# Mutating an antibody Fv against a flavodoxin domain-containing protein

The target is a flavodoxin domain-containing protein from Ligilactobacillus acidipiscis.

Target sequence: MIAVRYCSKSGNTKKVAKMIAEKLGVEAASIEEPLPDQVDKLYLGGAVHGKMYSDLRKYAEKIDPSQVSEVFMFGTSGGAFSIKTEFTKALSKSGVKIGDGSLFLHGFAPKIKADLNDKQIQELTDFVEATK

Starting Fv, numbered sequentially along each chain: VH: QVQLQESGPGLVKPSQTLSLTCTVSGYPIDIGFRGNWIRQHPGKGLEWIGYIDGPGSTNYNPSLKSRVTISRDTSKNQFSLKLSSVTAADTAVYYCARIHGEDGYWGQGTLVTVSS VL: DVVMTQSPLSLPVTLGQPASISCRSSQSLTRSNGNSLLEWFQQRPGQSPRLLIYGGSNRYSGVPDRFSGSGSGTDFTLKISRVEAEDVGVYYCYQIASRPKTFGQGTKLEIK

Structure prediction before any mutation:
Amino acid sequence: MIAVRYCSKSGNTKKVAKMIAEKLGVEAASIEEPLPDQVDKLYLGGAVHGKMYSDLRKYAEKIDPSQVSEVFMFGTSGGAFSIKTEFTKALSKSGVKIGDGSLFLHGFAPKIKADLNDKQIQELTDFVEATK
Amino acid sequence: QVQLQESGPGLVKPSQTLSLTCTVSGYPIDIGFRGNWIRQHPGKGLEWIGYIDGPGSTNYNPSLKSRVTISRDTSKNQFSLKLSSVTAADTAVYYCARIHGEDGYWGQGTLVTVSS
Amino acid sequence: DVVMTQSPLSLPVTLGQPASISCRSSQSLTRSNGNSLLEWFQQRPGQSPRLLIYGGSNRYSGVPDRFSGSGSGTDFTLKISRVEAEDVGVYYCYQIASRPKTFGQGTKLEIK
């Protein structure tokens, strides 16, 4: 069972989550949507705005490793900064396996909707192919 | 400080439904929440009943799954246990708990006796 | 179900002496990244359980340093370096790696 979850009310991370889910043949949903009983691979993402959002951190820290076998991180940011280190720390507290490979895309201003460029589309495609 | 408090009837008749509520204080039931129910039979060890998490997903011990419902009420900061069709074998101290990794919060426990 | 087997089930100890409690699981509780999904609880007479150790070896806040956890895979140990009178109670290991979550049978520690 593959699941895709995002922490974003709107914006670029939701768009990226939907693209990942489409390539996996599943639906993306917010972290407020319950997970299936068993999840082999959870693709979990959030927006970067200097710091990891509180709700994403709380969610990641409490993932049940008996329900979710492996987590693959993704996110979007305006600048070069990413939440990968904070995200890894939060997931480590839950005891869940952190999968090899992550996707952190840059150049997404908070209030400006931007399409992925060809390089970013390739990065997303490579990420999904390497982790699926 | 996080505190958990069980409440509900201490005496339940056979074949009825045992119903308990856990009131959580000092921390909201939020996206990172996981509330467990655990019981301890007289003079015996601990048995995990199940949990409910922040999004509302439930996980039940298969031995009890057909009789168990765990629910939550975020507006009251509570989560609840219902165990149907009880028998004398369900007599135990019932605990609500937030336990997993660094969480180690237990209620004080409430004895529920199943007797005619 | 993952079966958790504690040894010994009864542990009489002289005050000030060390105590050691073994917990063996029917399946590995350690993930490929080294995370051990095992916890230790203490239940004093008439009280609720309290967390001592999480992640196999991490001492919970406020737990005295005479308590330590070790082990990996299927074999875990709780040690008390010098037993005090307040350590009387029942000790449980608890696994969170598989559902249902399961406890060991308990080890009753008594002062002899």

Every structure and outcome here is a model's prediction, and none comes from an experiment.

## The heavy-chain loops around target Lys62

Histidine in place of heavy-chain Arg34, threonine in place of heavy-chain Ser57 and valine in place of light-chain Asn35 are together expected to leave affinity about unchanged. His34 keeps the hydrogen bond to the target's Lys62 backbone but stops packing against its Asp64. Thr57 adds a bond to the target's Leu35 backbone, and Val35 rests on target Gly95 as asparagine did. Gains and losses may cancel. The starting design remains the parent, the best design so far and the one each mutant is built on and compared with.

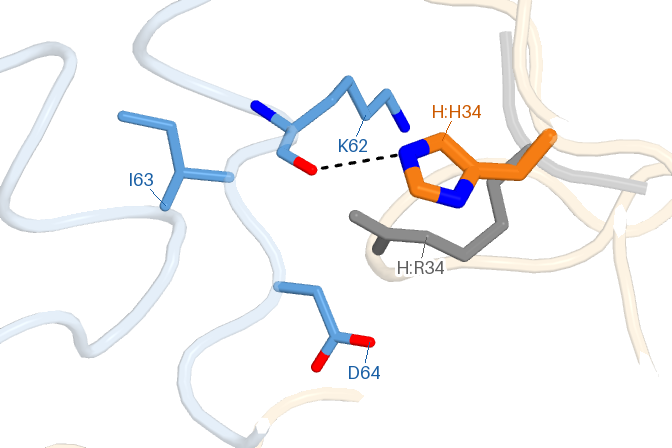
Histidine in place of heavy-chain Arg34 beside target Lys62, Ile63 and Asp64, with the old side chain gray, the new one orange and target residues blue. Dashes in these pictures mark polar contacts in a single prediction; some don't hold up in repeat predictions, and the text doesn't count them.

With phenylalanine in place of heavy-chain His100 and valine in place of light-chain Asn35, the Fv is predicted to hold the target more tightly than the parent does. His100 lay against target Pro65 and bonded to the Ser94 backbone. Phe100 instead packs along target Lys62, Ile63 and Asp64, where a nonpolar ring could cover the carbon portions of even charged residues. Val35 stays on target Gly95. Both mutations are carried forward as the new parent.

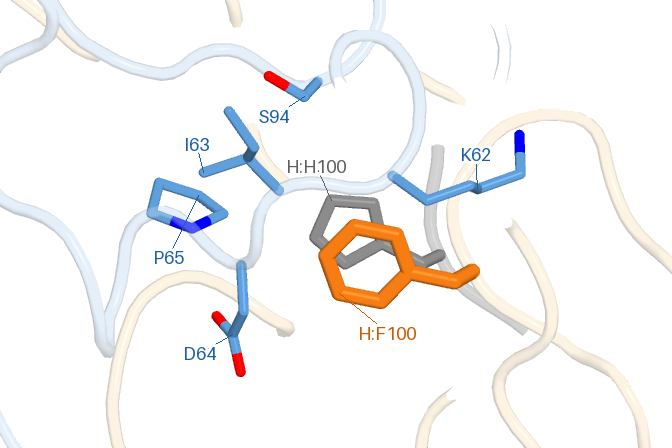
Phenylalanine in place of heavy-chain His100, with target Lys62 through Pro65 and Ser94.

The next mutant has tyrosine in place of both heavy-chain Ile31 and Gly56, and asparagine in place of light-chain Leu37; predicted affinity drops sharply. In the parent, heavy-chain Ile31 nestles against the target's own Ile31, Glu32, Asp55 and Tyr59, Gly56 grazes target Pro34, and Leu37 covers target Pro65. The mutant cannot be placed reliably on the target, so crowding by the rings and the loss of a nonpolar contact are only possible explanations.

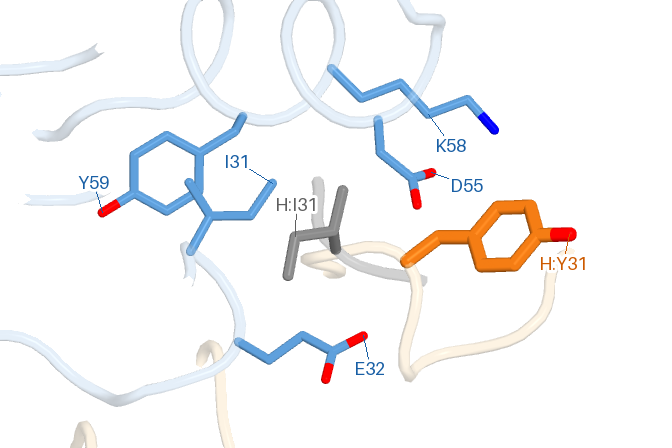
Tyrosine in place of heavy-chain Ile31, laid onto the parent's pose beside target Ile31, Glu32, Asp55, Lys58 and Tyr59.

For tryptophan in place of heavy-chain Phe100, with tyrosine in place of both light-chain Arg31 and Lys101, the prediction is a much weaker binder. Again no trustworthy pose emerges. Besides enlarging the ring at 100, these mutations remove the arginine that bonds to the target's Pro65 backbone and the lysine that pairs with its Asp64 and bonds to Ser66. Tyrosine cannot supply that positive charge.

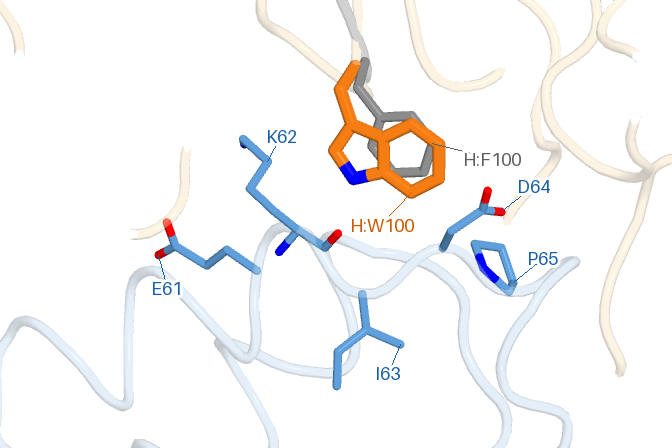
Tryptophan in place of heavy-chain Phe100, laid onto the parent's pose beside target Glu61 through Pro65.

Where leucine stands in place of heavy-chain Pro55 and asparagine in place of heavy-chain Asp103, modelled affinity falls. Pro55 packed against target Tyr59, whereas leucine meets target Glu32. Asp103 formed a salt bridge with target Lys62, and the similarly shaped but neutral asparagine finds no lasting partner. Either loss could matter, and we keep the parent.

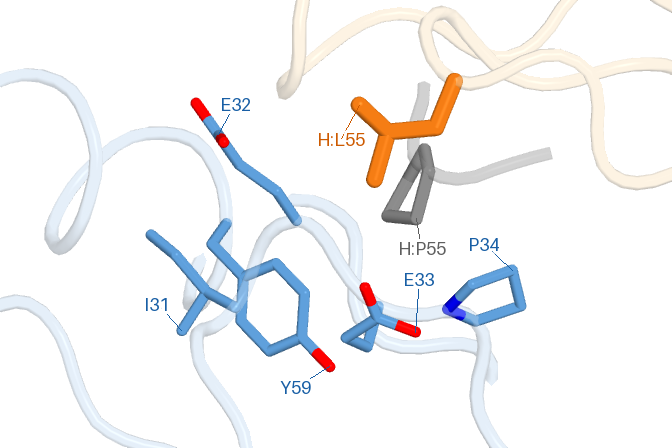
Leucine in place of heavy-chain Pro55, with target Ile31 through Pro34 and Tyr59.

## The target's Asp64 loop and its neighbors

When you put phenylalanine in place of heavy-chain Tyr27, valine in place of heavy-chain Phe100 and isoleucine in place of light-chain Arg99, predicted affinity falls steeply. Arg99 made a salt bridge with target Asp37 and hydrogen bonds to Gln38 and the Asp37 and Ser66 backbones. Isoleucine has no polar group for these jobs and merely packs on Ser66. The small Val100 reaches only target Lys62, while position 27 loses a marginal touch on target Lys58.

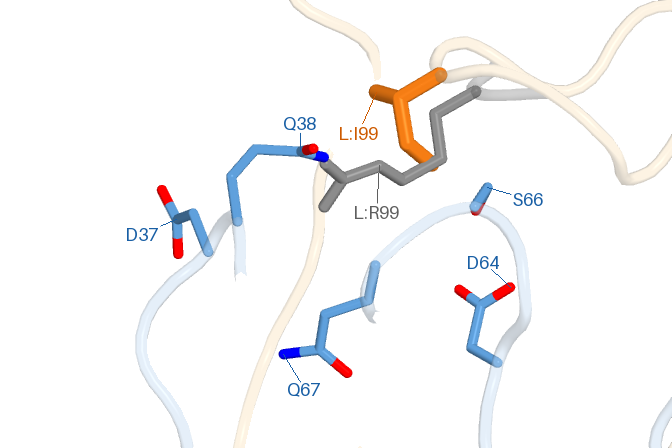
Isoleucine in place of light-chain Arg99, with target Asp37, Gln38, Asp64, Ser66 and Gln67.

Proline in place of heavy-chain Ile31 and histidine in place of heavy-chain Phe100 are expected to lower affinity. Histidine returns to target Pro65 and Ser94, giving up the ring's packing along Lys62 to Asp64. Pro31 keeps most of isoleucine's contacts but misses target Asp55, and neighboring heavy-chain Asp30 loses its salt bridge to target Lys58. This fits a preference for phenylalanine at 100, although the proline prevents a clean comparison.

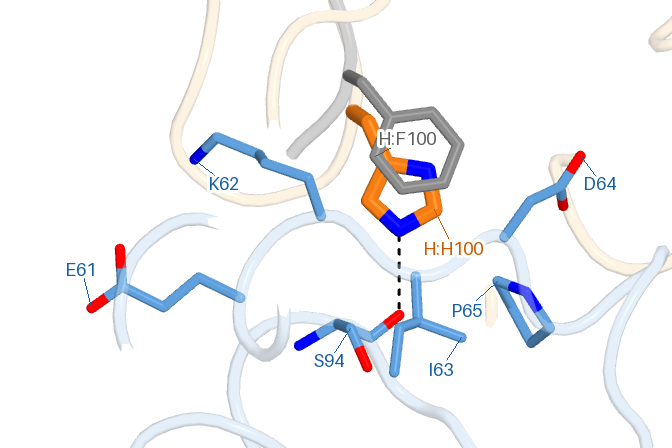
Histidine in place of heavy-chain Phe100, with target Glu61 through Pro65 and Ser94.

With asparagine in place of heavy-chain Asp30, serine in place of light-chain Arg31 and glutamine in place of light-chain Ser98, the modelled grip is far looser than the parent's. Neutral Asn30 loses the salt bridge to target Lys58. The short Ser31 bonds to the target's Gly95 backbone instead of Pro65, and position 98 still only skims target Ser66. The new bond apparently cannot make up for what is lost.

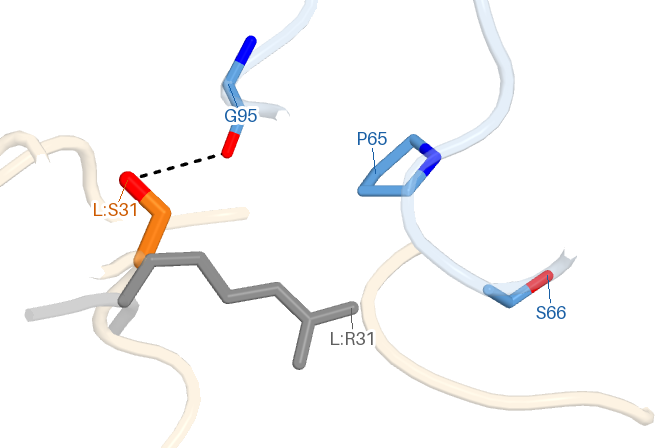
Serine in place of light-chain Arg31, with target Pro65, Ser66 and Gly95.

Another mutant carries light-chain tyrosine in place of Asn33, aspartate in place of Ser98 and histidine in place of Lys101; its computed affinity is greatly decreased. Where asparagine hardly reached, Tyr33 packs along target Gly95 to Lys97 and bonds to their backbone. However, His101 keeps only the bond to target Ser66 and loses the Asp64 salt bridge. Asp98 brings negative charge near that same loop, and heavy-chain Asp30 parts from target Lys58. These charge changes plausibly outweigh the added packing.

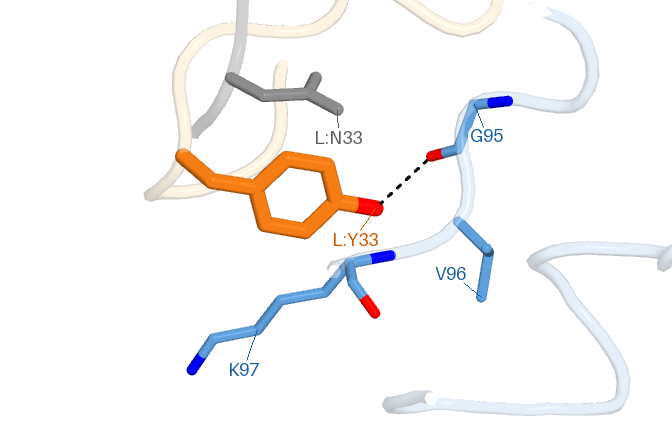
Tyrosine in place of light-chain Asn33, with target Gly95, Val96 and Lys97.

## The rim near target Tyr59 and Gly95

For alanine in place of heavy-chain Ile31 and leucine in place of heavy-chain Phe100, the predicted verdict is severely impaired binding. No dependable pose is found. Both side chains stay nonpolar but shrink, which may leave too little surface against target Tyr59 and the stretch from Lys62 to Asp64.

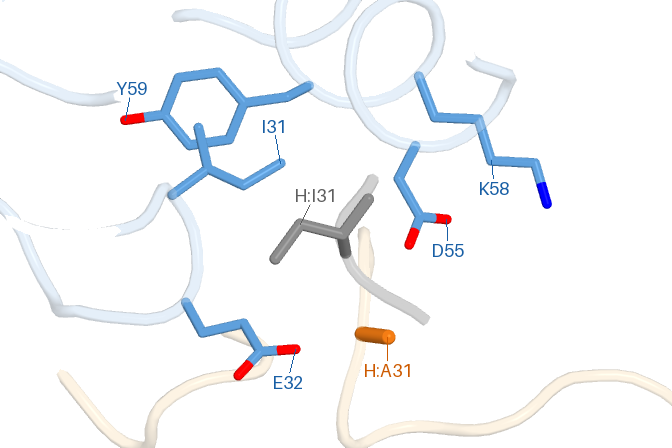
Alanine in place of heavy-chain Ile31, laid onto the parent's pose beside target Ile31, Glu32, Asp55, Lys58 and Tyr59.

With threonine in place of heavy-chain Ser57 and asparagine in place of light-chain Val35, expected affinity declines. In this parent Ser57 already bonds to the target's Leu35 backbone, and threonine does the same. Asn35 trades packing on target Gly95 for a bond to the Ser92 backbone. An exposed hydrogen bond competes with water, so that trade may be a poor one, though threonine could also contribute.

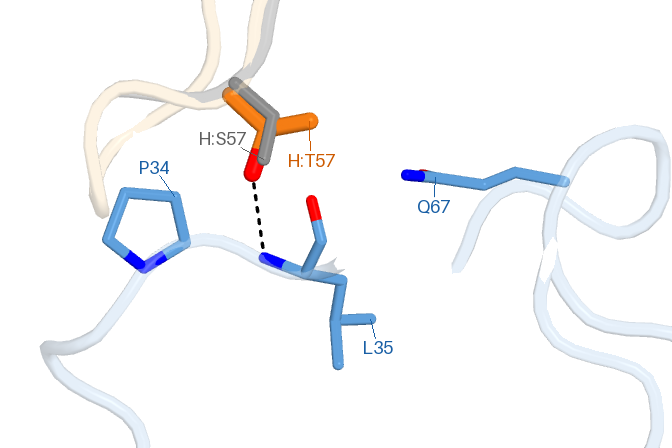
Threonine in place of heavy-chain Ser57, with target Pro34, Leu35 and Gln67.

Put tryptophan in place of heavy-chain Glu102 and phenylalanine in place of light-chain Leu37, and predicted affinity falls a long way. Glu102 only brushed target Lys93, whereas tryptophan packs against both Lys93 and Glu61. Phe37 keeps leucine's contact with target Pro65 and adds Gly95. The contacts do not explain this result, a reminder that touching more of the target need not help.

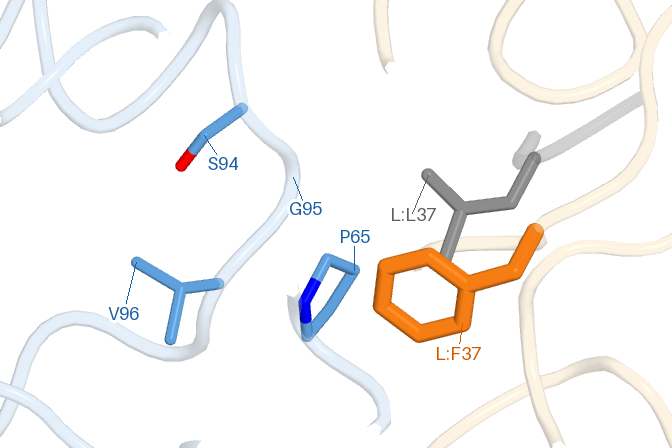
Phenylalanine in place of light-chain Leu37, with target Pro65 and Ser94 through Val96.

Histidine in place of heavy-chain Ile31, methionine in place of heavy-chain Ser57 and valine in place of light-chain Ile96 are expected to lower affinity greatly. His31 keeps target Glu32 and Asp55 but leaves the hydrophobic Ile31 and Tyr59, and the salt bridge to target Lys58 disappears. Methionine lacks serine's hydroxyl, and the bond to target Leu35 goes. Position 96 remains marginal, so the heavy-chain changes seem the likelier causes.

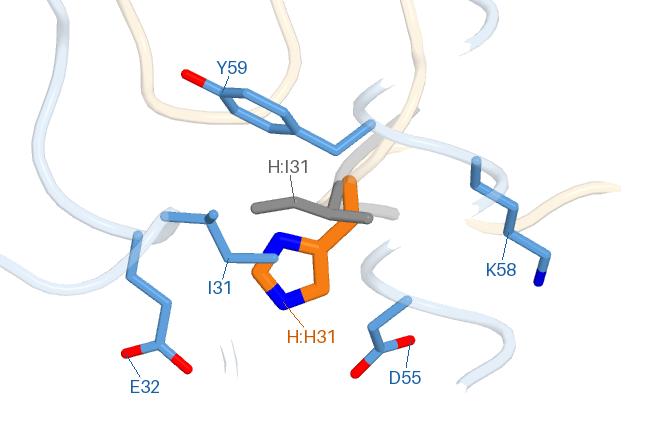
Histidine in place of heavy-chain Ile31, with target Ile31, Glu32, Asp55, Lys58 and Tyr59.

## The target's lysine-bearing helices

With histidine in place of heavy-chain Tyr27 and serine in place of heavy-chain Asp30, the Fv is predicted to bind more loosely than the parent. Neither new residue keeps steady contact with the target. Tyr27 only grazed target Lys58, while Asp30 paired with its charge, making the lost salt bridge the more plausible cause.

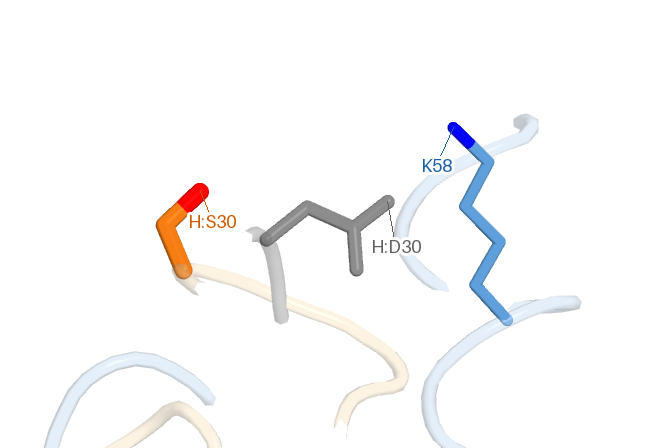
Serine in place of heavy-chain Asp30, with target Lys58.

A mutant with leucine in place of heavy-chain Arg34, tyrosine in place of heavy-chain Gly56 and glutamate in place of light-chain Val35 has far lower computed affinity. Leucine's side chain cannot donate the hydrogen bond to the target's Lys62 backbone. Tyr56 finds no stable contact despite its size, and charged Glu35 leaves target Gly95. None of the three supplies a replacement interaction.

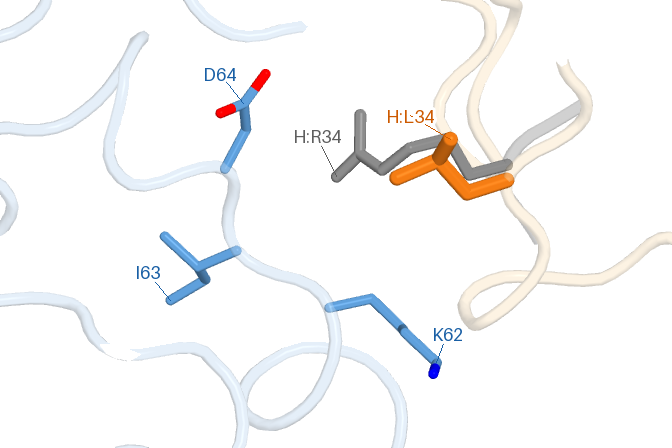
Leucine in place of heavy-chain Arg34, with target Lys62, Ile63 and Asp64.

For heavy-chain proline in place of Ile31, histidine in place of Arg34 and arginine in place of Gly101, the prediction is an improved binder. Pro31 packs against target Ile31, Asp55 and Tyr59, giving up Glu32, and this time heavy-chain Asp30 keeps its salt bridge and also packs on target Lys58. His34 preserves the bond to the target's Lys62 backbone.

Where glycine made no steady contact, Arg101 reaches the target's Lys93 backbone. That lysine lies near a helix end, where free carbonyls can welcome a positive donor. Light-chain Arg99 also gains a salt bridge to target Asp64, while losing bonds to Gln38 and Ser66. Proline and histidine each appeared earlier in mutants that brought no gain, so Arg101 is a tempting explanation, but it is never tested alone. All three are carried forward.

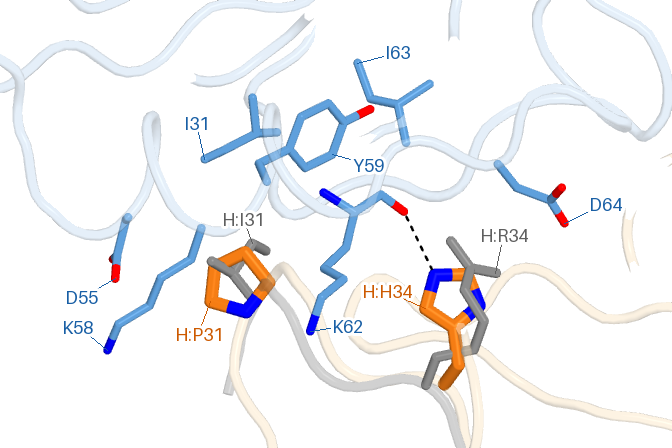
Proline in place of heavy-chain Ile31 and histidine in place of heavy-chain Arg34, with target Ile31, Asp55, Lys58, Tyr59 and Lys62 through Asp64.

## The whole interface

This mutant is the best design overall, with a confidently modelled interface and better predicted binding than the start. Its new residues are heavy-chain Pro31, His34, Phe100 and Arg101, and light-chain Val35.

Final Fv: VH: QVQLQESGPGLVKPSQTLSLTCTVSGYPIDPGFHGNWIRQHPGKGLEWIGYIDGPGSTNYNPSLKSRVTISRDTSKNQFSLKLSSVTAADTAVYYCARIFREDGYWGQGTLVTVSS VL: DVVMTQSPLSLPVTLGQPASISCRSSQSLTRSNGVSLLEWFQQRPGQSPRLLIYGGSNRYSGVPDRFSGSGSGTDFTLKISRVEAEDVGVYYCYQIASRPKTFGQGTKLEIK

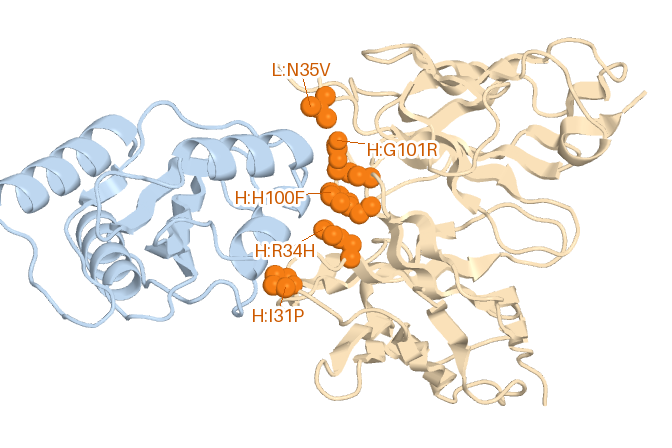
The final complex, with the target pale blue, the binder pale orange and side chains that differ from the start shown as orange spheres.

The predictions favor matched charges: aspartates at heavy-chain 30 and 103 for target Lys58 and Lys62, and light-chain Arg99 and Lys101 for target Asp64. They also favor donors to the target's backbone: histidine or arginine at heavy-chain 34 for Lys62, serine at heavy-chain 57 for Leu35, and arginines at heavy-chain 101 for Lys93 and light-chain 31 for Pro65.

Among these polar contacts, the favored packing comes from phenylalanine at heavy-chain 100, proline or isoleucine at heavy-chain 31 and proline at heavy-chain 55 against target Tyr59, and light-chain Val35 and Leu37 against target Gly95 and Pro65. Because every mutant combines changes, these single-position preferences are inferences. The predictions argue against neutralizing the salt bridges, replacing backbone donors with nonpolar side chains, putting smaller side chains at heavy-chain 100, and adding bulky aromatics around the rim.